Designing a minibinder for an Eikenella HEAT repeat protein

A surface crowded with charged side chains is already well served by water, and a binder must make up for any solvation it removes. That is the problem at this site on a HEAT repeat protein from Eikenella, where acidic and basic residues lie among nonpolar ones.

The target sequence is: MNNNELIEQIKNPQTPLRDKIPMILDLAEQRNREIYPLILAALNSAEYAKVRGTLIYALANYPAKPLFEKAIGWLIDGNFEMAHEAAGILDKIEKIEGVRAEKAYAALTAALNNPANETWRVELLGEVLGMFE

The starting minibinder, 72 residues long, is: MEVNFMSEEVRLRIISDRLRKYQEWLIAKLDKAFANGKVTQEEYELVLKSIRNDGGYVKKRMVDVLSDDDDQ

Computed backbone of the complex, before any changes:
């Protein structure tokens, strides 16, 4: 199946989710330009709610710096898998503009103070905050 | 103006510790899926090898393996 046929299957509401995921991953491994915005949209859809970590894994095939703010958000608000995939994206970013770094630091600091955080999130947020120092 | 992150040695230790925890979590989910009959022995071994060796597990089967309730 060529890339155009894969895109058509992914867009088809009759295609089962379990069939769409491998197609998305194949396209993302090639850094396909058409699937990228579809992955971003899927992260906000009910259809993909149980596979958001896998979608973030797919995004890790693409340049990391444009995903910086989204990865910070997934670290703060994502489930265990989403947060750990987001941390992997952040690991690839060695330098970031100071304004973007300052906003992220403030957001991470505020998130660390949330009393509802599970232990794994407190540990993860603290580790990522430490990388800014 | 750009901000550099911490020393490479400290950074690599933090990343290594986090990856180990994530891998353990993934293996636990895979073990549960195998015990519940959701994956074959061949699929189990393939996914396990992927988790351990390339850090990027075979996510093409992930809907069946990781689509169970994550709140266990």
């Amino acid at each position: 199946m060529n890339n155009n046929e894969l895109i058509e299957q992914i867009k088809n509401p009759q295609t089962p989710l379990r069939d769409k995921i491998p197609m998305i991953l194949d396209l993302a491994e090639q850094r396909n330009r058409e699937i990228y915005p579809l992955i971003l949209a899927a992260l906000n859809s009910a259809e993909y709610a149980k596979v958001r970590g896998t979608l973030i894994y797919a995004l890790a095939n693409y340049p990391a710096k444009p995903l910086f703010e989204k990865a910070i958000g997934w670290l703060i608000d994502g489930n265990f898998e989403m947060a750990h995939e987001a941390a992997g994206i952040l690991d690839k970013i060695e330098k970031i503009e100071g304004v973007r770094a300052e906003k992220a630091y403030a957001a991470l600091t505020a998130a660390l103070n949330n009393p509802a955080n599970e232990t794994w999130r407190v540990e993860l947020l603290g580790e990522v905050l430490g990388m800014f120092e | 103006m750009e901000v550099n992150f911490m020393s490479e040695e400290v950074r690599l230790r933090i990343i290594s510790d986090r990856l180990r925890k994530y891998q353990e979590w993934l293996i636990a989910k895979l073990d549960k899926a195998f015990a519940n009959g959701k994956v074959t022995q061949e699929e189990y071994e393939l996914v396990l090898k992927s988790i351990r060796n390339d850090g990027g597990y075979v996510k093409k089967r992930m809907v069946d393996v990781l689509s169970d309730d994550d709140d266990q």

All structures and binding differences here come from computer prediction, with no laboratory measurement. Each design is compared with the parent sequence, meaning the best one so far, and its changes carry forward only if predicted binding improves.

What happens with p.Ile15Val, p.Tyr22Gln, p.Lys60Tyr and p.Asp64Ile? Binder Ile15 touches target Asp91, and binder Tyr22 lies against target Glu81, His84 and Glu85. Binder Lys60 and Asp64 form salt bridges with target Asp26 and Arg18, respectively. This design is a poorer predicted binder. It has no reliable placement on the target, though losing two charge pairs may contribute.

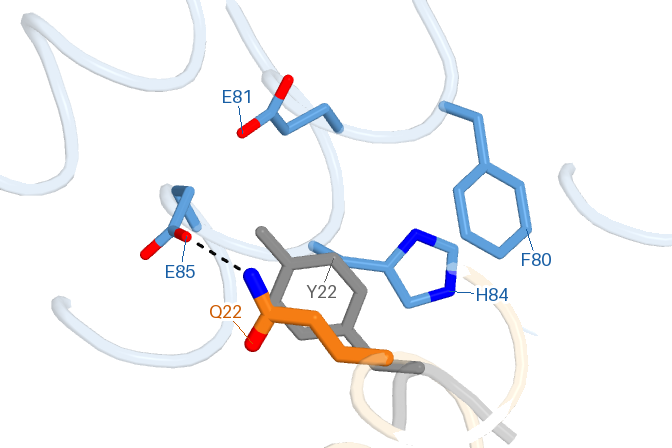
The p.Tyr22Gln change is shown with the old side chain gray, the new one orange, and target Phe80, Glu81, His84 and Glu85 blue. In every panel, a dashed line is a polar contact in that particular model; a bond that most other predictions lack is treated as absent in the text.

How do p.Phe5Leu, p.Arg11Asn and p.Asp64Asn fare? Binder Phe5, in the N-terminal loop, rests on target Ile93 and Met131. Binder Arg11 hydrogen-bonds to the target's Asp91 backbone, and binder Asp64 pairs with target Arg18. Predicted binding is reduced. The new contacts are uncertain, but asparagine lacks arginine's reach and aspartate's charge.

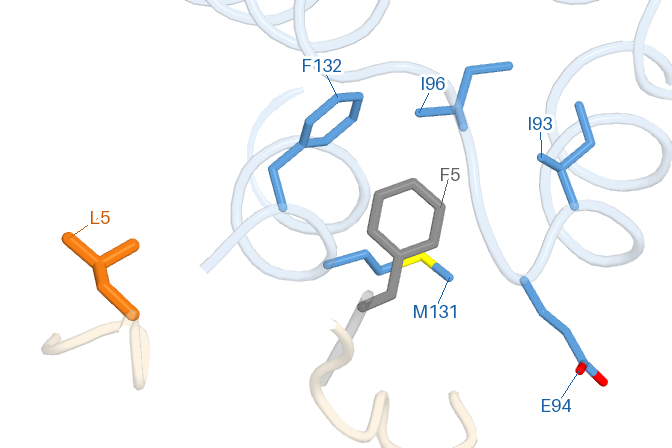
The p.Phe5Leu change is overlaid on the parent pose near target Ile93, Met131 and Phe132.

What follows from p.Met1Ala, p.Glu2Ala and p.Asp70Met? Binder Met1 shares a backbone hydrogen bond with target Gly98, binder Glu2 touches target Lys95 and Ile96, and binder Asp70 has no lasting partner. Predicted binding is probably reduced. No dependable structure emerges to explain why.

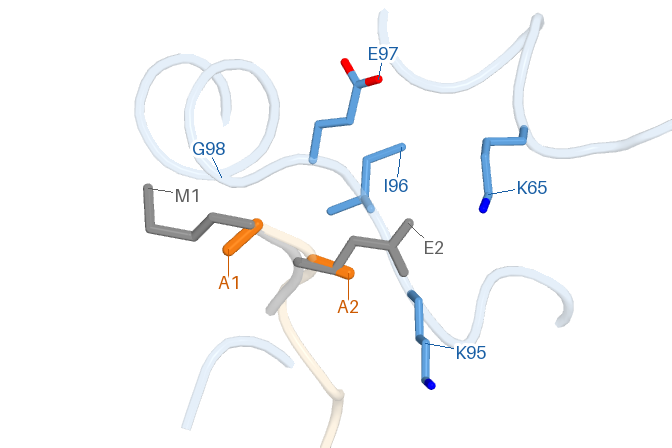
The p.Glu2Ala and p.Met1Ala changes appear beside target Lys95, Ile96, Glu97 and Gly98.

What about p.Glu2Arg, p.Met6Leu and p.Val63Ser? Binder Glu2 sits near the like charge of target Glu97, binder Met6 contacts target Gly130 and Met131, and binder Val63 meets target Arg18 and Ile21. The result is a much poorer predicted binder. Its placement is uncertain, and no single change can be blamed.

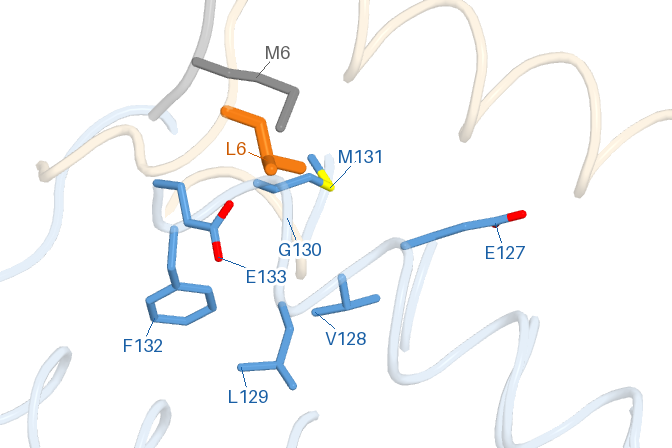
The p.Met6Leu change is overlaid on the parent pose near target Gly130 and Met131.

Does p.Gly56Ser alone make a difference? Binder Gly56 lies in a loop and only grazes target Tyr57. Predicted binding is essentially unchanged, so the parent sequence stays. Serine makes the same faint contact, suggesting room for a small side chain but little for it to do.

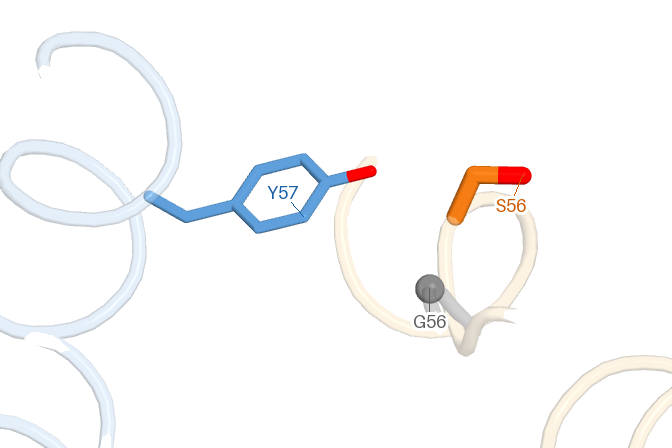
The p.Gly56Ser change appears beside target Tyr57, with the parent overlaid on the new pose.

What do p.Phe5Tyr, p.Met6Gly and p.Arg11Gln do together? Binder Phe5 and Met6 both lean on target Met131, while binder Arg11 reaches the target's Asp91 backbone. Predicted binding is greatly reduced. The complex is poorly defined, though stripping away methionine's side chain and shortening arginine could both cost contact.

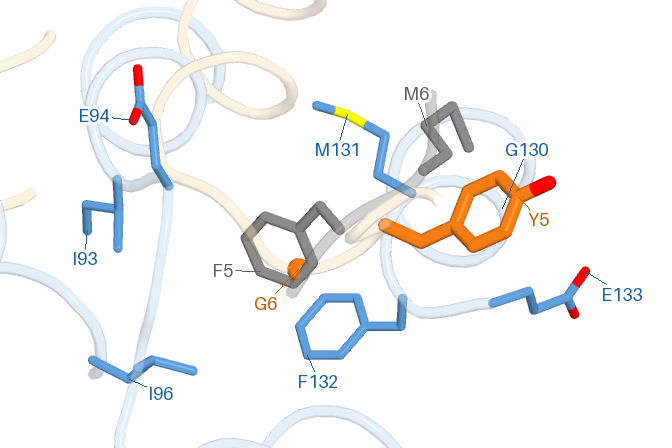
The p.Phe5Tyr and p.Met6Gly changes are overlaid on the parent pose near target Ile93, Gly130 and Met131.

How does p.Arg18Lys fare by itself? Binder Arg18, in the first helix, lies against target His84, Ala87 and Leu124 and forms a salt bridge with target Asp91. The lysine version is a poorer predicted binder, with no settled orientation. Since the charge is retained, arginine's longer reach and flat, hydrogen-bonding guanidinium group probably matter.

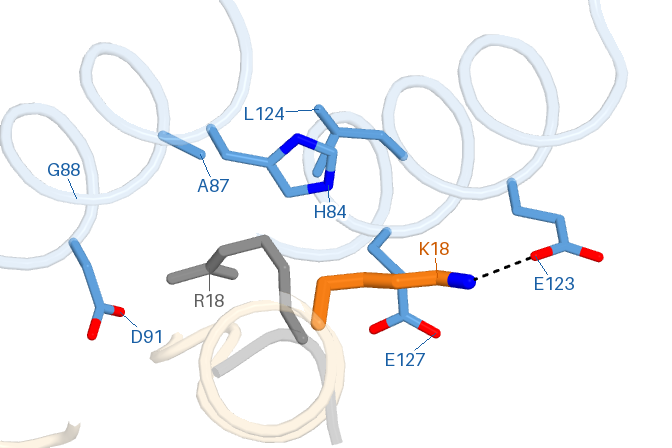
The p.Arg18Lys change appears among target His84, Ala87, Asp91 and Leu124.

What comes of p.Glu2Gly, p.Arg18Glu, p.Lys60Arg and p.Ser67Ala? Binder Glu2 touches target Lys95, binder Arg18 and Lys60 pair with target Asp91 and Asp26, and binder Ser67 brushes target Lys50. Predicted binding is sharply reduced. New contacts cannot be assigned, but glutamate at binder position 18 would plausibly repel target Asp91.

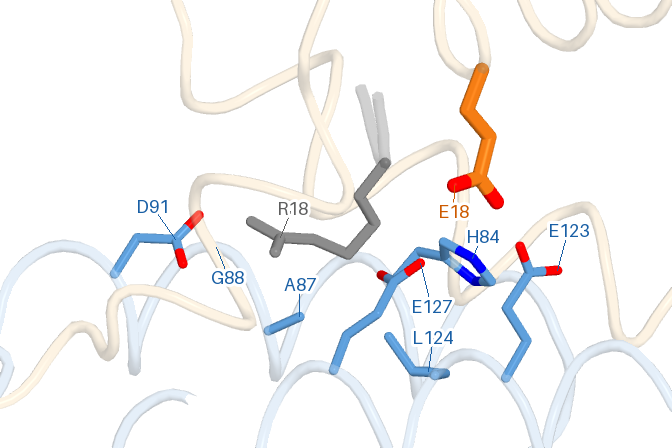
The p.Arg18Glu change is overlaid on the parent pose near target His84, Asp91 and Glu127.

What is the effect of p.Glu2Gln, p.Val3Thr, p.Tyr22Lys and p.Tyr57Arg? Binder Glu2 touches target Ile96, with which binder Val3 shares a backbone hydrogen bond. Binder Tyr22 and Tyr57 hydrogen-bond to target Glu85 and Glu81, respectively. This is a poorer predicted binder. Its geometry is unresolved, but added positive charges apparently fail to offset what is lost.

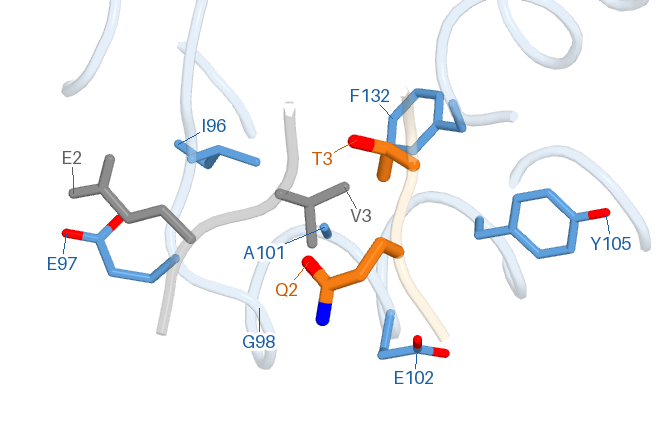
The p.Val3Thr and p.Glu2Gln changes are overlaid on the parent pose near target Ile96, Glu97 and Ala101.

How does the binder respond to p.Phe5Glu, p.Tyr57Glu and p.Lys59Glu? Binder Phe5 contacts target Ile93 and Met131, binder Tyr57 hydrogen-bonds to target Glu81, and binder Lys59 pairs with target Glu81 and Glu85. Predicted binding is much reduced. No trustworthy pose results, though repulsion from the target's acids is a reasonable inference.

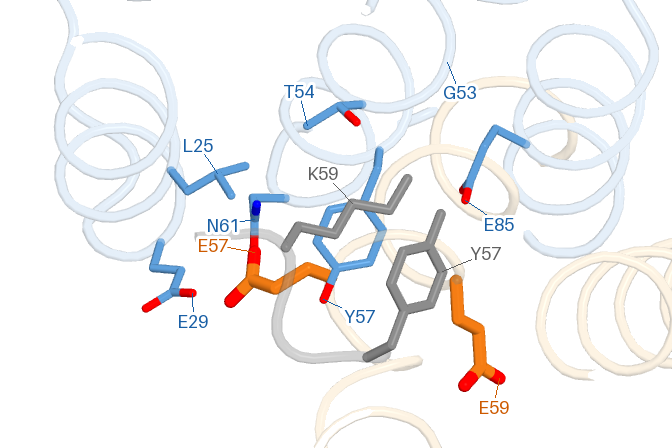
The p.Lys59Glu and p.Tyr57Glu changes are overlaid on the parent pose near target Thr54, Tyr57 and Glu85.

Where do p.Glu2Ala, p.Phe5Met, p.Asp64Ser and p.Leu66Lys lead? Binder Glu2 and Phe5 touch target Lys95 and Ile93, respectively. Binder Asp64 pairs with target Arg18, and binder Leu66 skims target Lys50 and Glu81. The design is a far poorer predicted binder. Without a clear placement, the lost salt bridge is just one possible cause.

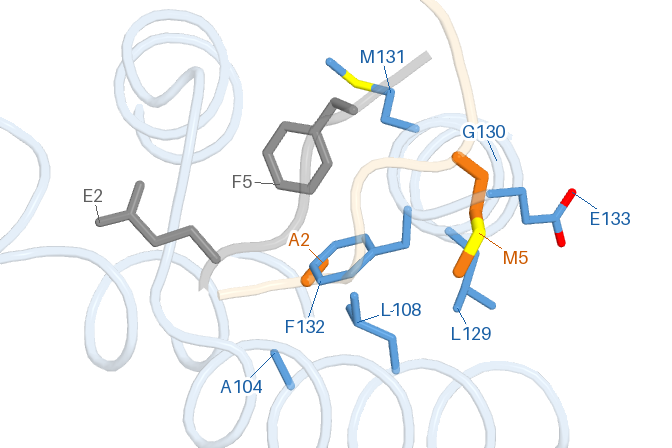
The p.Phe5Met and p.Glu2Ala changes are overlaid on the parent pose near target Met131, Phe132 and Glu133.

What if the first helix receives p.Arg11Tyr, p.Arg18Glu and p.Tyr22Ile? Both binder arginines engage target Asp91, and binder Tyr22 lies across target His84 and Glu85. Predicted binding is greatly reduced. The arrangement is uncertain, but the changes probably disrupt a row of polar contacts along one target helix.

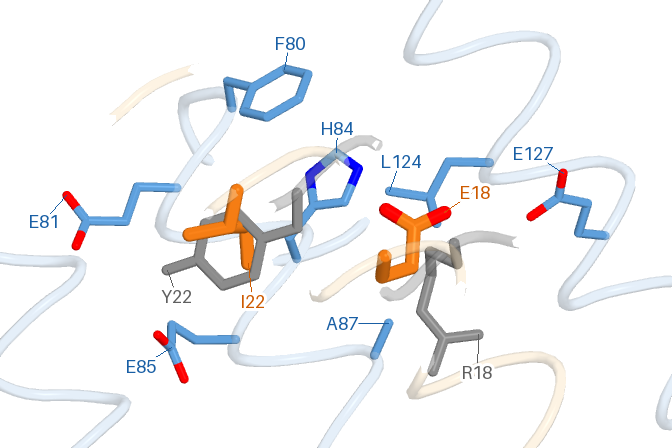
The p.Arg18Glu and p.Tyr22Ile changes are overlaid on the parent pose near target His84, Glu85 and Leu124.

How do p.Lys21Arg, p.Trp25Leu and p.Tyr57Phe turn out? Binder Lys21 pairs with target Glu123 and Glu127, binder Trp25 covers target Phe80 and Glu81, and binder Tyr57 hydrogen-bonds to that same Glu81. A much poorer predicted binder results. Its contacts are unknown, though losing the broad indole ring or the tyrosine hydroxyl could be responsible.

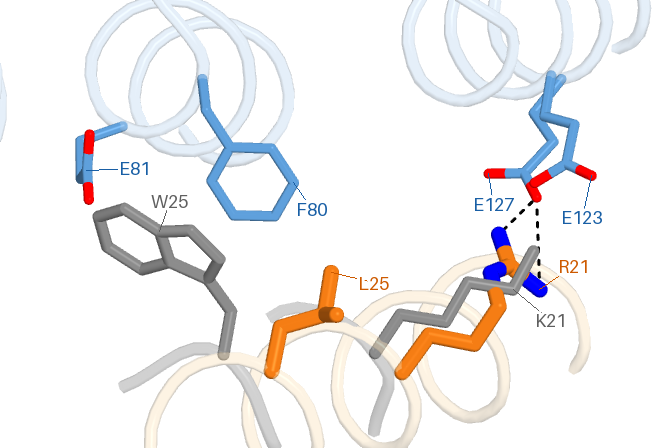
The p.Lys21Arg and p.Trp25Leu changes appear beside target Phe80, Glu81, Glu123 and Glu127.

What does p.Tyr22Gly do alone? Binder Tyr22 rests against target Glu81, His84 and Glu85, hydrogen-bonding to the last. Predicted binding is sharply reduced, and the binder finds no definite position. Glycine removes both ring and hydroxyl and tends to destabilize helices, so the cost may involve folding as well as contact.

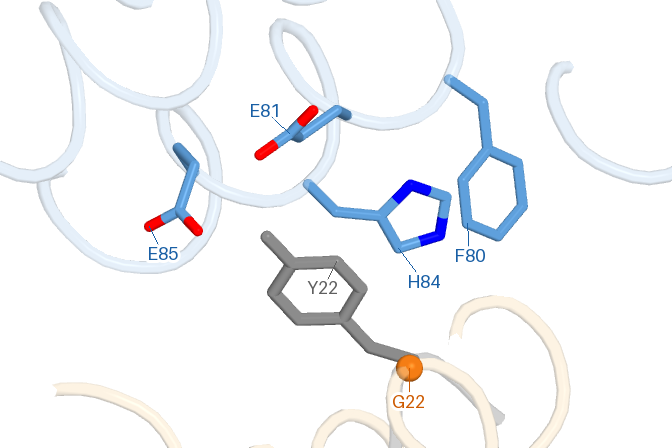
The p.Tyr22Gly change appears beside target Phe80, Glu81, His84 and Glu85.

What happens with p.Met1Gln, p.Met6Glu and p.Ile15Leu? Binder Met1 bonds through its backbone to target Gly98, binder Met6 touches target Gly130 and Met131, and binder Ile15 meets target Asp91. This is probably a poorer predicted binder. Binder Gln1 keeps the backbone bond, and binder Glu6 gains one with target Met131. However, that glutamate approaches target Glu133, and binder Leu15 only brushes target Asp91. Repulsion and looser packing may outweigh the gains.

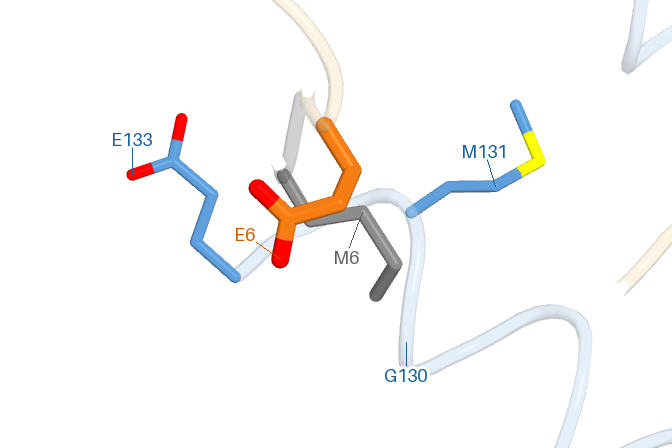
The p.Met6Glu change appears beside target Gly130, Met131 and Glu133.

What about p.Phe5Gly, p.Lys59Leu, p.Lys60His and p.Gln72Ile? Binder Phe5 rests on target Ile93 and Met131. In the third helix, binder Lys59 pairs with target Glu81 and Glu85, and binder Lys60 with target Asp26. Binder Gln72 has no regular partner. Predicted binding is greatly improved, and this design becomes the parent sequence.

The binder shifts, and its His60 lies against target Thr54 and Tyr57, hydrogen-bonding to the threonine. Binder Arg61 gains contact with target Leu25 and a salt bridge to target Asp26, while binder Met1 reaches target Phe132. Binder Gly5 grazes target Glu133, and binder Leu59 and Ile72 make no persistent contact. Histidine, a ring that also hydrogen-bonds, may help reseat the helix, but no change is tested separately.

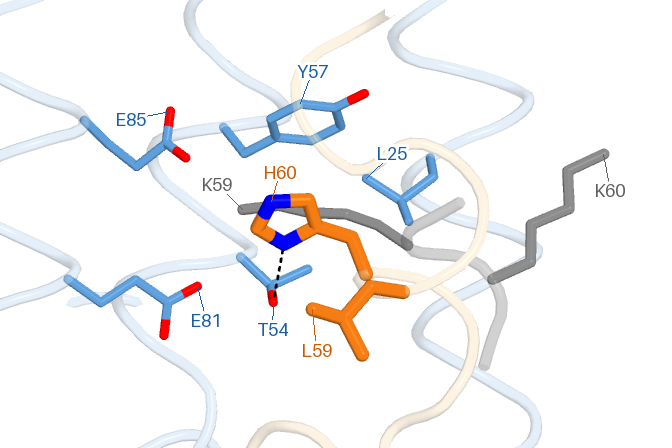
The p.Lys60His and p.Lys59Leu changes appear near target Thr54, Tyr57 and Glu85, with the parent overlaid on the new pose.

How does p.Val3Leu fare on its own? In the current parent sequence, binder Val3 only skims target Met131 and Glu133. The design is a better predicted binder, and the change carries forward. Binder Leu3 nestles against target Ile93, Ile96 and Phe132 and shares a backbone hydrogen bond with target Glu94. The longer side chain probably reaches a nonpolar cluster that valine misses. Contacts also move elsewhere: binder Met1 leaves target Phe132, and binder Tyr57 gains a hydrogen bond to target Asp26.

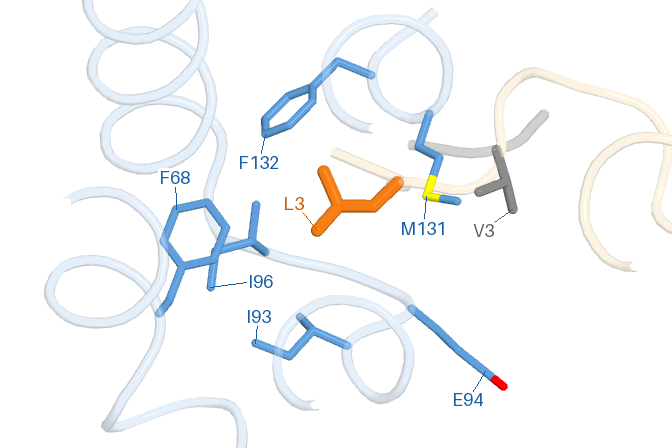
The p.Val3Leu change appears among target Ile93, Ile96 and Phe132, with the parent overlaid on the new pose.

What follows from p.Glu2Arg, p.Leu59Phe and p.Val63Ser? Binder Glu2 touches target Lys95, binder Leu59 lacks a stable partner, and binder Val63 meets target Arg18 and Ile21. Predicted binding is improved, and all three changes join the parent sequence.

Binder Ser63 hydrogen-bonds to target Thr54, whereas binder Arg2 and Phe59 make only glancing contacts. Binder Asp64 now rests against target Leu17 and Arg18, and binder Ser67 bonds to the target's Lys50 backbone, although binder Tyr57 loses its bond to target Asp26. The small hydroxyl side chain at position 63 may help seat the third helix. Both p.Glu2Arg and p.Val63Ser also occur in an earlier, much poorer predicted binder, so the accompanying sequence appears to matter.

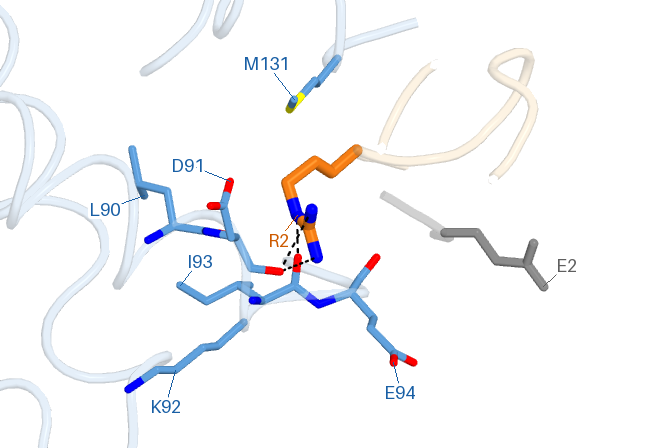
The p.Glu2Arg change appears near target Glu94 and Met131, with the parent overlaid on the new pose.

What do p.Arg11Asn, p.Ile14Leu, p.Arg18Phe and p.Leu26Ile do together? Binder Arg11 and Arg18 engage target Asp91, binder Ile14 touches target Glu127, and binder Leu26 brushes target Glu81. Predicted binding is reduced. The binder shifts, bringing its Asn11 to target Lys95 and its Leu14 to target Asp91, while its Ile26 has no lasting contact. Binder Phe18 spreads across target His84, Ala87, Asp91 and Leu124 but cannot form a salt bridge. Broad packing seems not to replace the arginines' polar bonds.

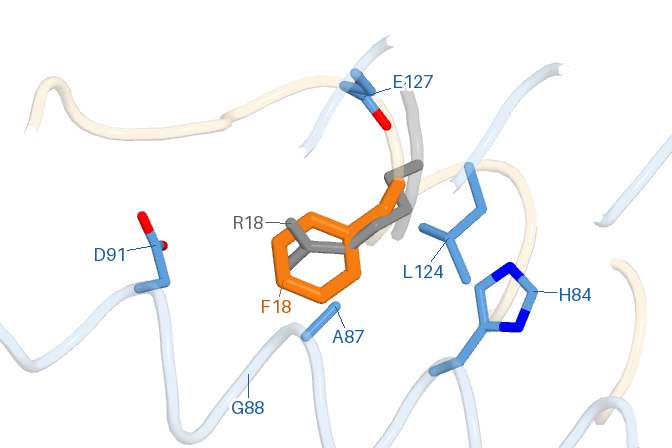
The p.Arg18Phe change appears among target His84, Ala87, Asp91, Leu124 and Glu127.

The best design overall carries p.Glu2Arg, p.Val3Leu, p.Phe5Gly, p.Lys59Phe, p.Lys60His, p.Val63Ser and p.Gln72Ile. It is a far better predicted binder than the starting design, with a confidently modelled interface.

Its sequence is: MRLNGMSEEVRLRIISDRLRKYQEWLIAKLDKAFANGKVTQEEYELVLKSIRNDGGYVFHRMSDVLSDDDDI

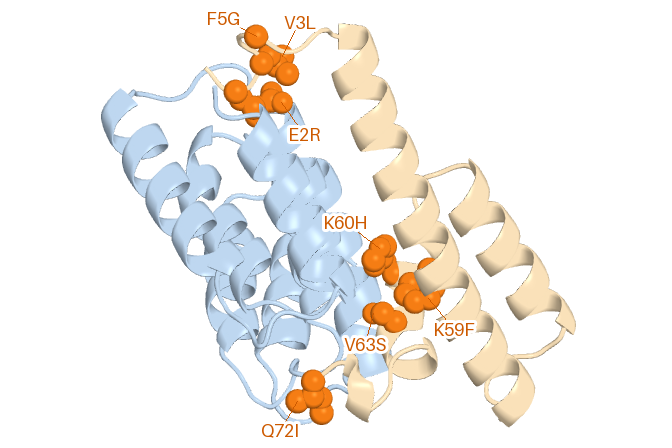
The whole complex shows the target in pale blue and the binder in pale orange, with side chains that differ from the start as orange spheres.

In the binder's first helix, the predictions favor arginine at position 18, pairing with target Asp91, and tyrosine at 22, covering target His84 and bonding to target Glu85. Single changes support both. Combined changes suggest also keeping binder Arg11 for the target's Asp91 backbone, binder Lys21 for target Glu123, and binder Trp25 for target Phe80.

In the third helix, they favor binder His60 and Ser63 as hydrogen-bond partners for target Thr54, with binder Arg61 and Asp64 pairing with target Asp26 and Lys50, though none is tested alone. Leucine is favored over valine at binder position 3, even though its nonpolar contacts are not among the best design's steady ones.

The predictions argue against acids facing the target's carboxylates, removing the side chain at binder position 22, and settling for charge or bulk alone at position 18. Above all, they favor side chains that lie against this surface while also supplying a matching charge or hydrogen bond.